# Nanobody substitutions against LURP-one-related 7

The starting design is a 122-residue nanobody that sits against Arabidopsis thaliana Protein LURP-one-related 7, mainly through its CDR2 and CDR3 loops. All structures and binding effects here are inferred by computation rather than measured.

Target sequence: MADSETPYHPDPEDLRRIPVDLFASKKLPGLSSGDLGFADSSEHLVFILRKSSSSLKSLLDSSGVPLFSISRLHNGVWELHKGDVEKRKDLVLTVKRTSKRFSKTESEVSFAGESSENLVIKGVPFQKSCTIYSQDSIVAQTSLMYKLRQIYVGRSKFRLTIFPGSIDHSLVVAMVAIFLQG

Starting design: ELQLVESGGGLVQAGGSLTVSCAASGFTFDDYAMGWSRQAPGKERELVAGITSGGSTYYADTVKGRFTISRDNAKNTLYLQMNSLKPEDTAMYYCAADQYYDSSGYEYFDYWGQGTQVTVSG

Backbone model:
């Protein structure tokens, strides 16, 4: 009952076969210094990424309620757990780098349990380039907000487009955050 | 408080090799994406190579295959190994750092060093 009370993704019935854009920025209304916000096109915060330590971060909803904790193991594997960094609950997924060639990186997402097929993330983390695949289908993709300073100062560092599908948007954001860090 | 100090520049013959380094202090080095940019006289600054806090690298096409960026988190030091140097690589090389979200190739790092000169003759 309570474990599914707060969906961390948009209502599935509202997925109208069109992509959803989120804009990542360090400067958004209501965002604390040091946080990265993911906002909709109207600049309303949807998710907040907050650093707790060099190896531990929280993904929060717009009200600041912890959704996931993100931790990096010393072997380079990343883990996503439900709950706050201090009250971590079940493991949700892991992300492991599987290939690195010059600037291009590939990582594999493995969900806890046996329910889902693994996802593949490809891109150039340093350039904020990230595409998440479910087999041959694109789940989500970042695009760099190339901009003249006057047009985009203080708005966002990149755009994340999430295509219609069954994967929770909060999980997509967590996967992107992990991949772009390393 | 945060300081980036480059060293290791100098004069080298075309085809030669050189390593430049950047000593970092005043911050938690592991948390930062780091990069090397260069600027030749009369030209715009160019991002040469970058490395995320997690170790993923980026290289400009002009140096891919010849340059290697690396970081030693235990020594708070960033390196750029430059092989097969060409006269076109002559420039002032700058170390740069950006916290949290790995800089893009948009040239906007939060912090910069003073630079070290690399001159390739021949």

Numbering runs sequentially along each chain, without an antibody scheme. In CDR3, Tyr100 and Tyr101 lie against target Leu36 and Leu49. Binder Leu47, Thr52, Tyr58 and Phe109 gather around target Phe126, and CDR2 hydrogen-bonds to the target's C-terminal backbone. Binder Asp31 and Asp98 form salt bridges with target Lys51 and Lys26, respectively.

Each variant substitutes binder residues in the parent, the best design so far.

## 1. Tyr100 to Phe, Tyr106 to Trp

Tyr100 to Phe with Tyr106 to Trp reads as a probable loss for predicted binding. Tyr100 touches target Leu36, Leu49, Lys51 and Lys57, while Tyr106 has no lasting contact. The variant cannot be placed reliably, so neither the missing hydroxyl nor the larger ring can be blamed. The parent stays.

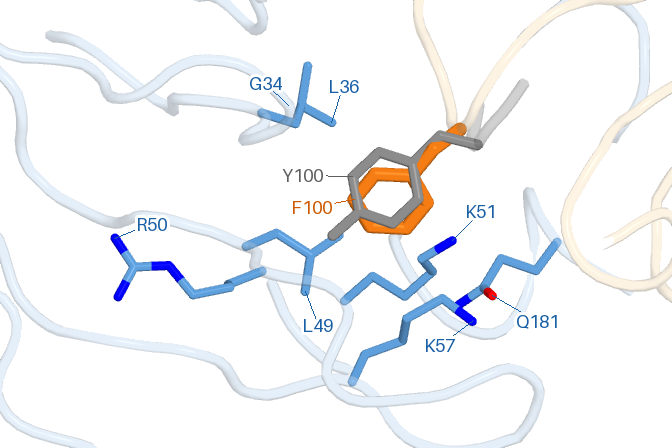
Tyr100 to Phe near target Leu36, Leu49 and Lys51, with the old side chain gray, the new one orange and target residues blue. Only one of the repeated predictions is pictured each time, with dashes for its possible hydrogen bonds; the text counts only contacts that most of the models share.

## 2. Tyr100 to Trp

After Tyr100 to Trp, the modelled interface is less stable, and the variant is dropped. Tyrosine hydrogen-bonds to the backbone of target Lys51. The bulkier indole may disturb that arrangement in this version of the loop, but there is no dependable pose to check.

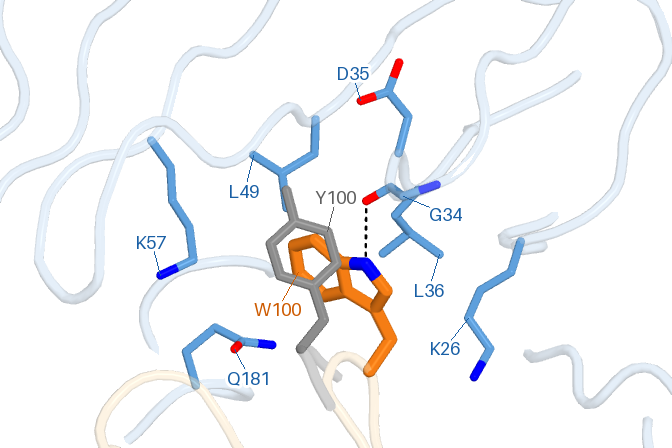
Tyr100 to Trp, with target Gly34, Leu36, Leu49 and Lys57.

## 3. Ser103 to Trp, Tyr106 to Ser

With Ser103 to Trp and Tyr106 to Ser, predicted affinity decreases. Ser103 only grazes target Phe126 and Lys128, and Tyr106 has no regular partner. Tryptophan might crowd the loop, although the variant's placement is too uncertain to tell. Neither substitution is kept.

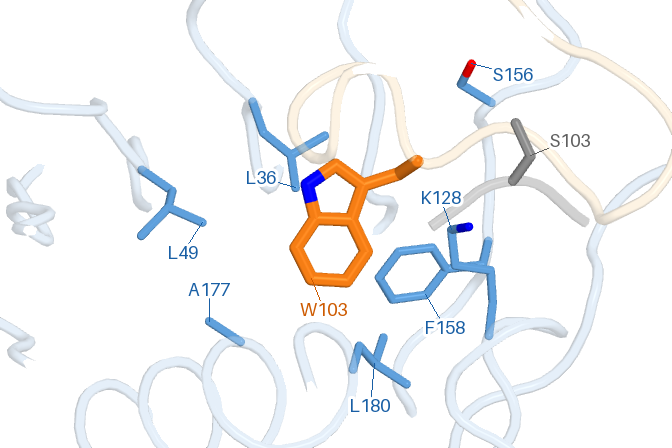
Ser103 to Trp, with the old binder overlaid on the new pose near target Leu36, Lys128 and Phe158.

## 4. Asp110 to Asn

Put simply, Asp110 to Asn is expected to make the binder stick less tightly, so aspartate stays. It only brushes target Lys26, and no clear pose emerges for asparagine. Because the two side chains are similar in size, lost attraction to this lysine-rich surface is a reasonable explanation.

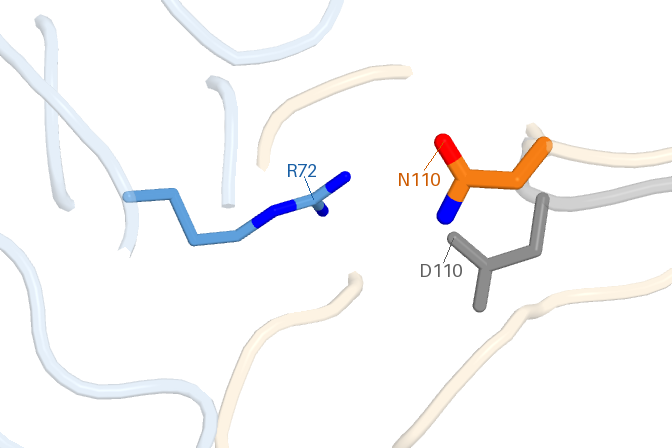
Asp110 to Asn, with the old binder overlaid on the new pose and target Arg72 drawn.

## 5. Asp102 to Gly, Glu107 to Gln

In terms of predicted binding, Asp102 to Gly with Glu107 to Gln is a large improvement and becomes the parent. Asp102 scarcely reaches target Lys128, whereas Gly102 hydrogen-bonds to it through its backbone. Binder Tyr100 also gains a hydrogen bond to the backbone of target Gly34. Position 107 has no steady contact either way. Glycine's flexibility may let the loop settle, though the pair is not separated here.

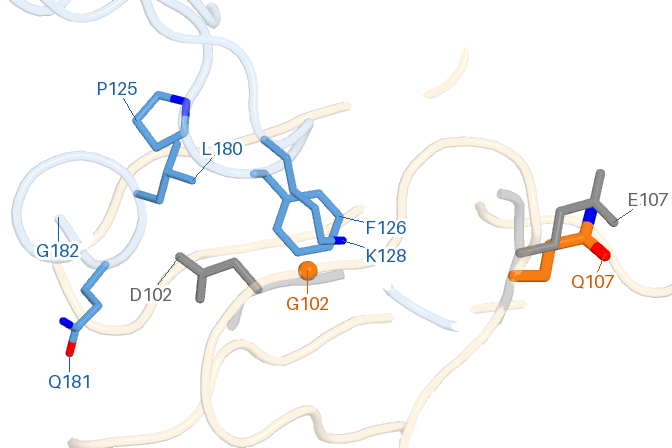
Asp102 to Gly and Glu107 to Gln, with target Phe126, Lys128 and Leu180.

## 6. Tyr101 to Trp, Gly102 to Asp, Gln107 to Glu

Modelled together, Tyr101 to Trp, Gly102 to Asp and Gln107 to Glu appear to impair binding severely, and the parent stands. Trp101 reaches further than tyrosine, adding target Leu49, Phe158, Ala177 and Gln181, and its backbone bonds to target Lys128. Asp102 gives up glycine's hydrogen bond and rests against target Lys26 and Lys157. These contacts do not readily explain the loss, which may come from undoing the previous pair.

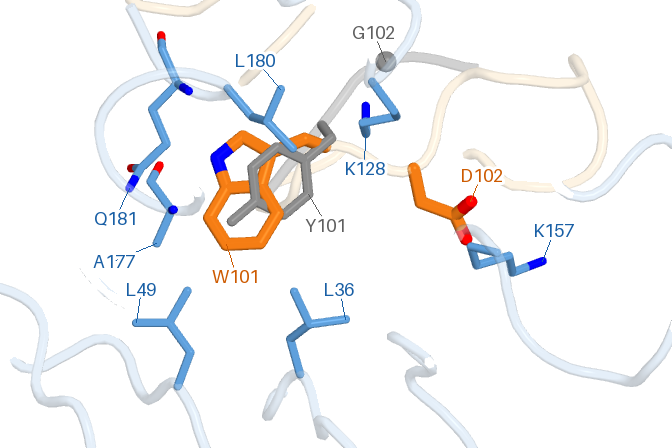
Tyr101 to Trp and Gly102 to Asp, with target Leu36, Lys128, Lys157 and Leu180.

## 7. Ile51 to Val, Ser104 to Tyr, Tyr108 to Glu

Ile51 to Val, Ser104 to Tyr and Tyr108 to Glu amount to a non-event for predicted binding and are not kept. Position 51 still skims target Phe126, and Tyr104 gains contact with target Leu144 and Tyr146. Glu108 trades packing against target Arg155 and Ser156 for a salt bridge with Lys128. Binder Asp31 loses its salt bridge and Gly102 its hydrogen bond, so gains and losses may cancel.

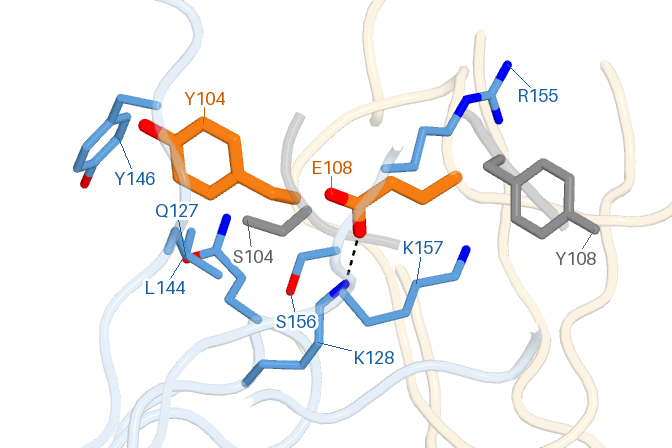
Tyr108 to Glu and Ser104 to Tyr, with target Lys128, Leu144, Tyr146 and Arg155.

## 8. Tyr101 to Phe, Ser103 to Glu, Tyr106 to Trp, Gln107 to Glu

After Tyr101 to Phe, Ser103 to Glu, Tyr106 to Trp and Gln107 to Glu, the modelled interface is more stable. All four carry forward. Phe101 keeps target Leu36, Lys128 and Leu180 and adds Leu49, Phe158, Ala177 and Gln181, a largely nonpolar pocket that may suit a ring without a hydroxyl. Where serine makes only glancing contacts, Glu103 forms a salt bridge with target Lys26. Positions 106 and 107 have no steady contacts, making 101 and 103 the likelier contributors, though neither is isolated.

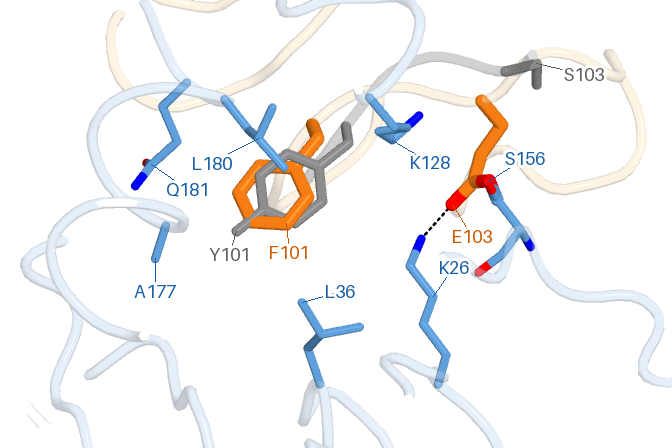
Tyr101 to Phe and Ser103 to Glu, with target Lys26, Leu36, Ala177 and Leu180.

## 9. Gly54 to Lys, Glu103 to Asp

With Gly54 to Lys and Glu103 to Asp, computed affinity falls sharply, and both are discarded. The Gly54 backbone hydrogen-bonds to target Arg97 and Gln181, so lysine could bring crowding and charge repulsion. The shorter aspartate might also fall short of target Lys26. Without a trustworthy pose, both ideas remain conjecture.

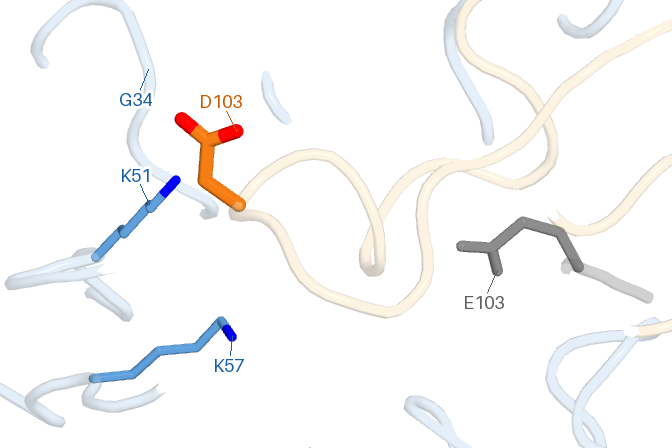
Glu103 to Asp, with the old binder overlaid on the new pose near target Gly34, Lys51 and Lys57.

## 10. Tyr100 to Trp, Ser104 to Tyr

In short, Tyr100 to Trp with Ser104 to Tyr is predicted to make the binder stick slightly more tightly, giving a new parent. Trp100 retains target Leu36, Leu49 and Lys57 and adds Lys26, Arg50 and Lys51, whose long side chains offer packing surface. Tyr104 reaches target Gln127 and Leu144, where serine has no steady contact. The same tryptophan fares worse in variant 2, suggesting that its effect depends on the surrounding loop.

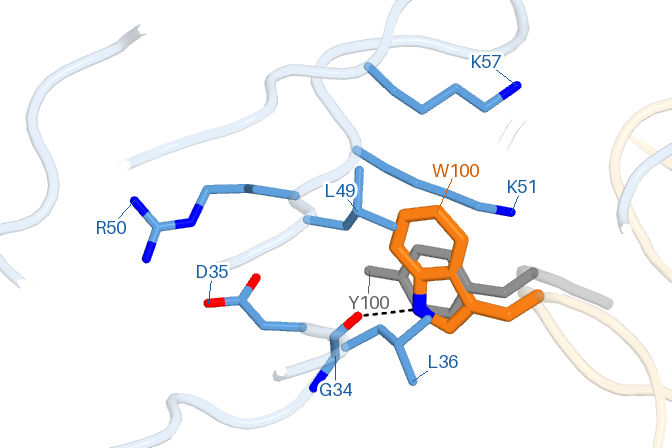
Tyr100 to Trp, with target Leu36, Leu49, Arg50, Lys51 and Lys57.

## 11. Thr52 to Leu, Gln99 to Phe, Trp100 to Gly, Tyr108 to Leu

For predicted binding, Thr52 to Leu, Gln99 to Phe, Trp100 to Gly and Tyr108 to Leu are a large step backward, and the parent remains. The binder adopts a different pose. Leu52 still meets target Pro125 and Phe126, but Phe99 and Gly100 now bond to target Ser156, and position 108 leaves target Arg155 for Phe102, Phe126 and Gln127. Removing the indole plausibly removes an anchor, although the other substitutions may contribute.

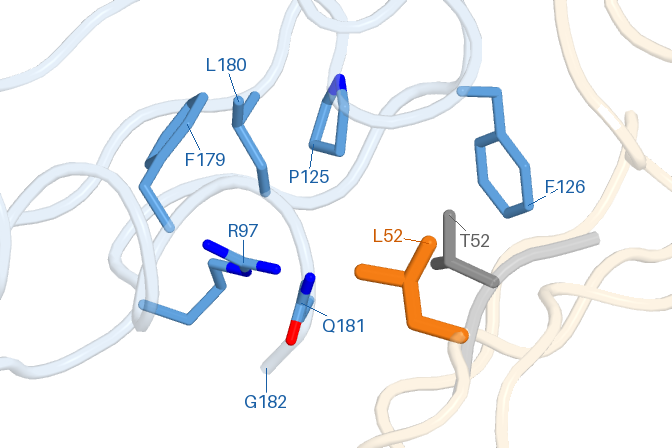
Thr52 to Leu, with target Pro125, Phe126, Gln181 and Gly182.

## 12. Phe27 to Arg, Gly35 to Ala, Ser53 to Glu, Tyr104 to Ser

As modelled, Phe27 to Arg, Gly35 to Ala, Ser53 to Glu and Tyr104 to Ser appear to enhance binding slightly, and the set is kept. Glu53 replaces a hydrogen bond to target Arg72 with salt bridges to target Lys57 and Arg72. Ala35 grazes target Phe126, and Arg27 has no steady partner. The new charge pairing may just outweigh reduced packing at 104 and the loss of Gly102's hydrogen bond.

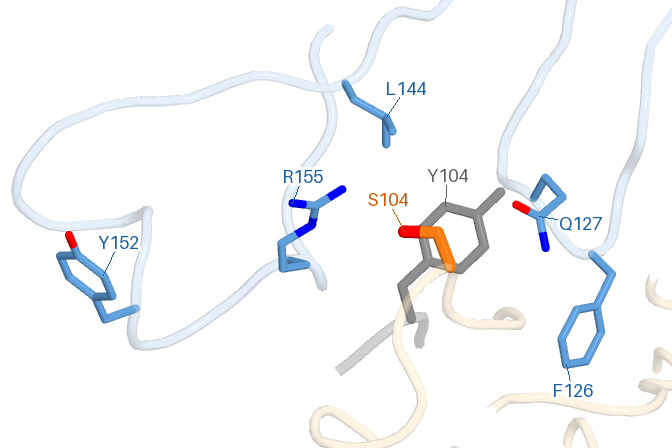
Tyr104 to Ser, with target Gln127, Leu144 and Tyr152.

## 13. Glu103 to Thr, Glu107 to Gln

Glu103 to Thr with Glu107 to Gln looks neutral for predicted binding, so the parent stays. Glu103, which in this parent pairs with target Lys128, gives way to a threonine whose backbone bonds to that of target Phe126. One interaction may compensate for the other, while position 107 remains unengaged.

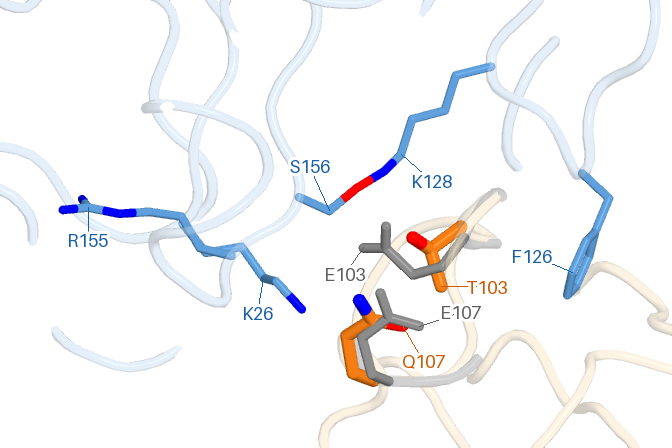
Glu103 to Thr and Glu107 to Gln, with target Phe126, Lys128 and Ser156.

## 14. Glu107 to Ser

After Glu107 to Ser, the modelled interface is about as stable as before, and serine is not adopted. Neither side chain holds a target contact. A new backbone hydrogen bond from binder Glu103 to target Gln127 makes no evident difference.

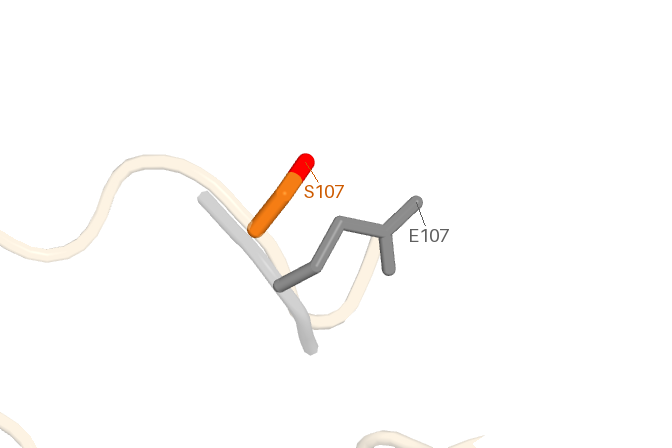
Glu107 to Ser, with no target residue near enough to draw.

## The resulting design

Variant 12 is the best overall, with far better predicted binding than the start and a confidently modelled interface.

Final sequence: ELQLVESGGGLVQAGGSLTVSCAASGRTFDDYAMAWSRQAPGKERELVAGITEGGSTYYADTVKGRFTISRDNAKNTLYLQMNSLKPEDTAMYYCAADQWFGESGWEYFDYWGQGTQVTVSG

It differs from the start by Arg27, Ala35, Glu53, Trp100, Phe101, Gly102, Glu103 and Trp106.

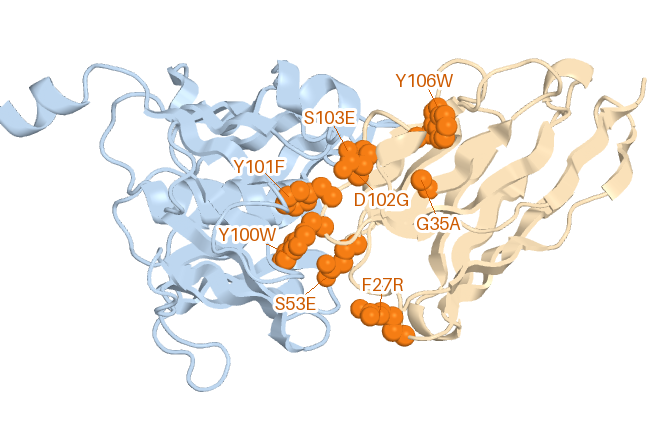
The whole final complex, with the target pale blue, the binder pale orange and side chains that differ from the start as orange spheres.

## What this target wants from a binder

The predictions favor two aromatics followed by glycine in CDR3. Trp100 lies across target Leu36, Leu49 and nearby lysines, Phe101 reaches target Phe158, Ala177 and Leu180, and Gly102 may help them fit. Binder Leu47, Thr52, Tyr58 and Phe109 form another patch around target Phe126, while CDR2 hydrogen-bonds to the target's C-terminus.

They also favor acidic side chains facing the target's basic ones: binder Asp31 with Lys51, Glu53 with Lys57 and Arg72, and Asp98 and Asp110 with Lys26. Binder position 103 accepts glutamate or threonine, and 107 tolerates several polar residues.

The predictions argue against neutralizing binder Asp110. Less certainly, since these come from combined substitutions, they disfavor glycine at 100, aspartate at 102, tryptophan or aspartate at 103, and lysine at 54.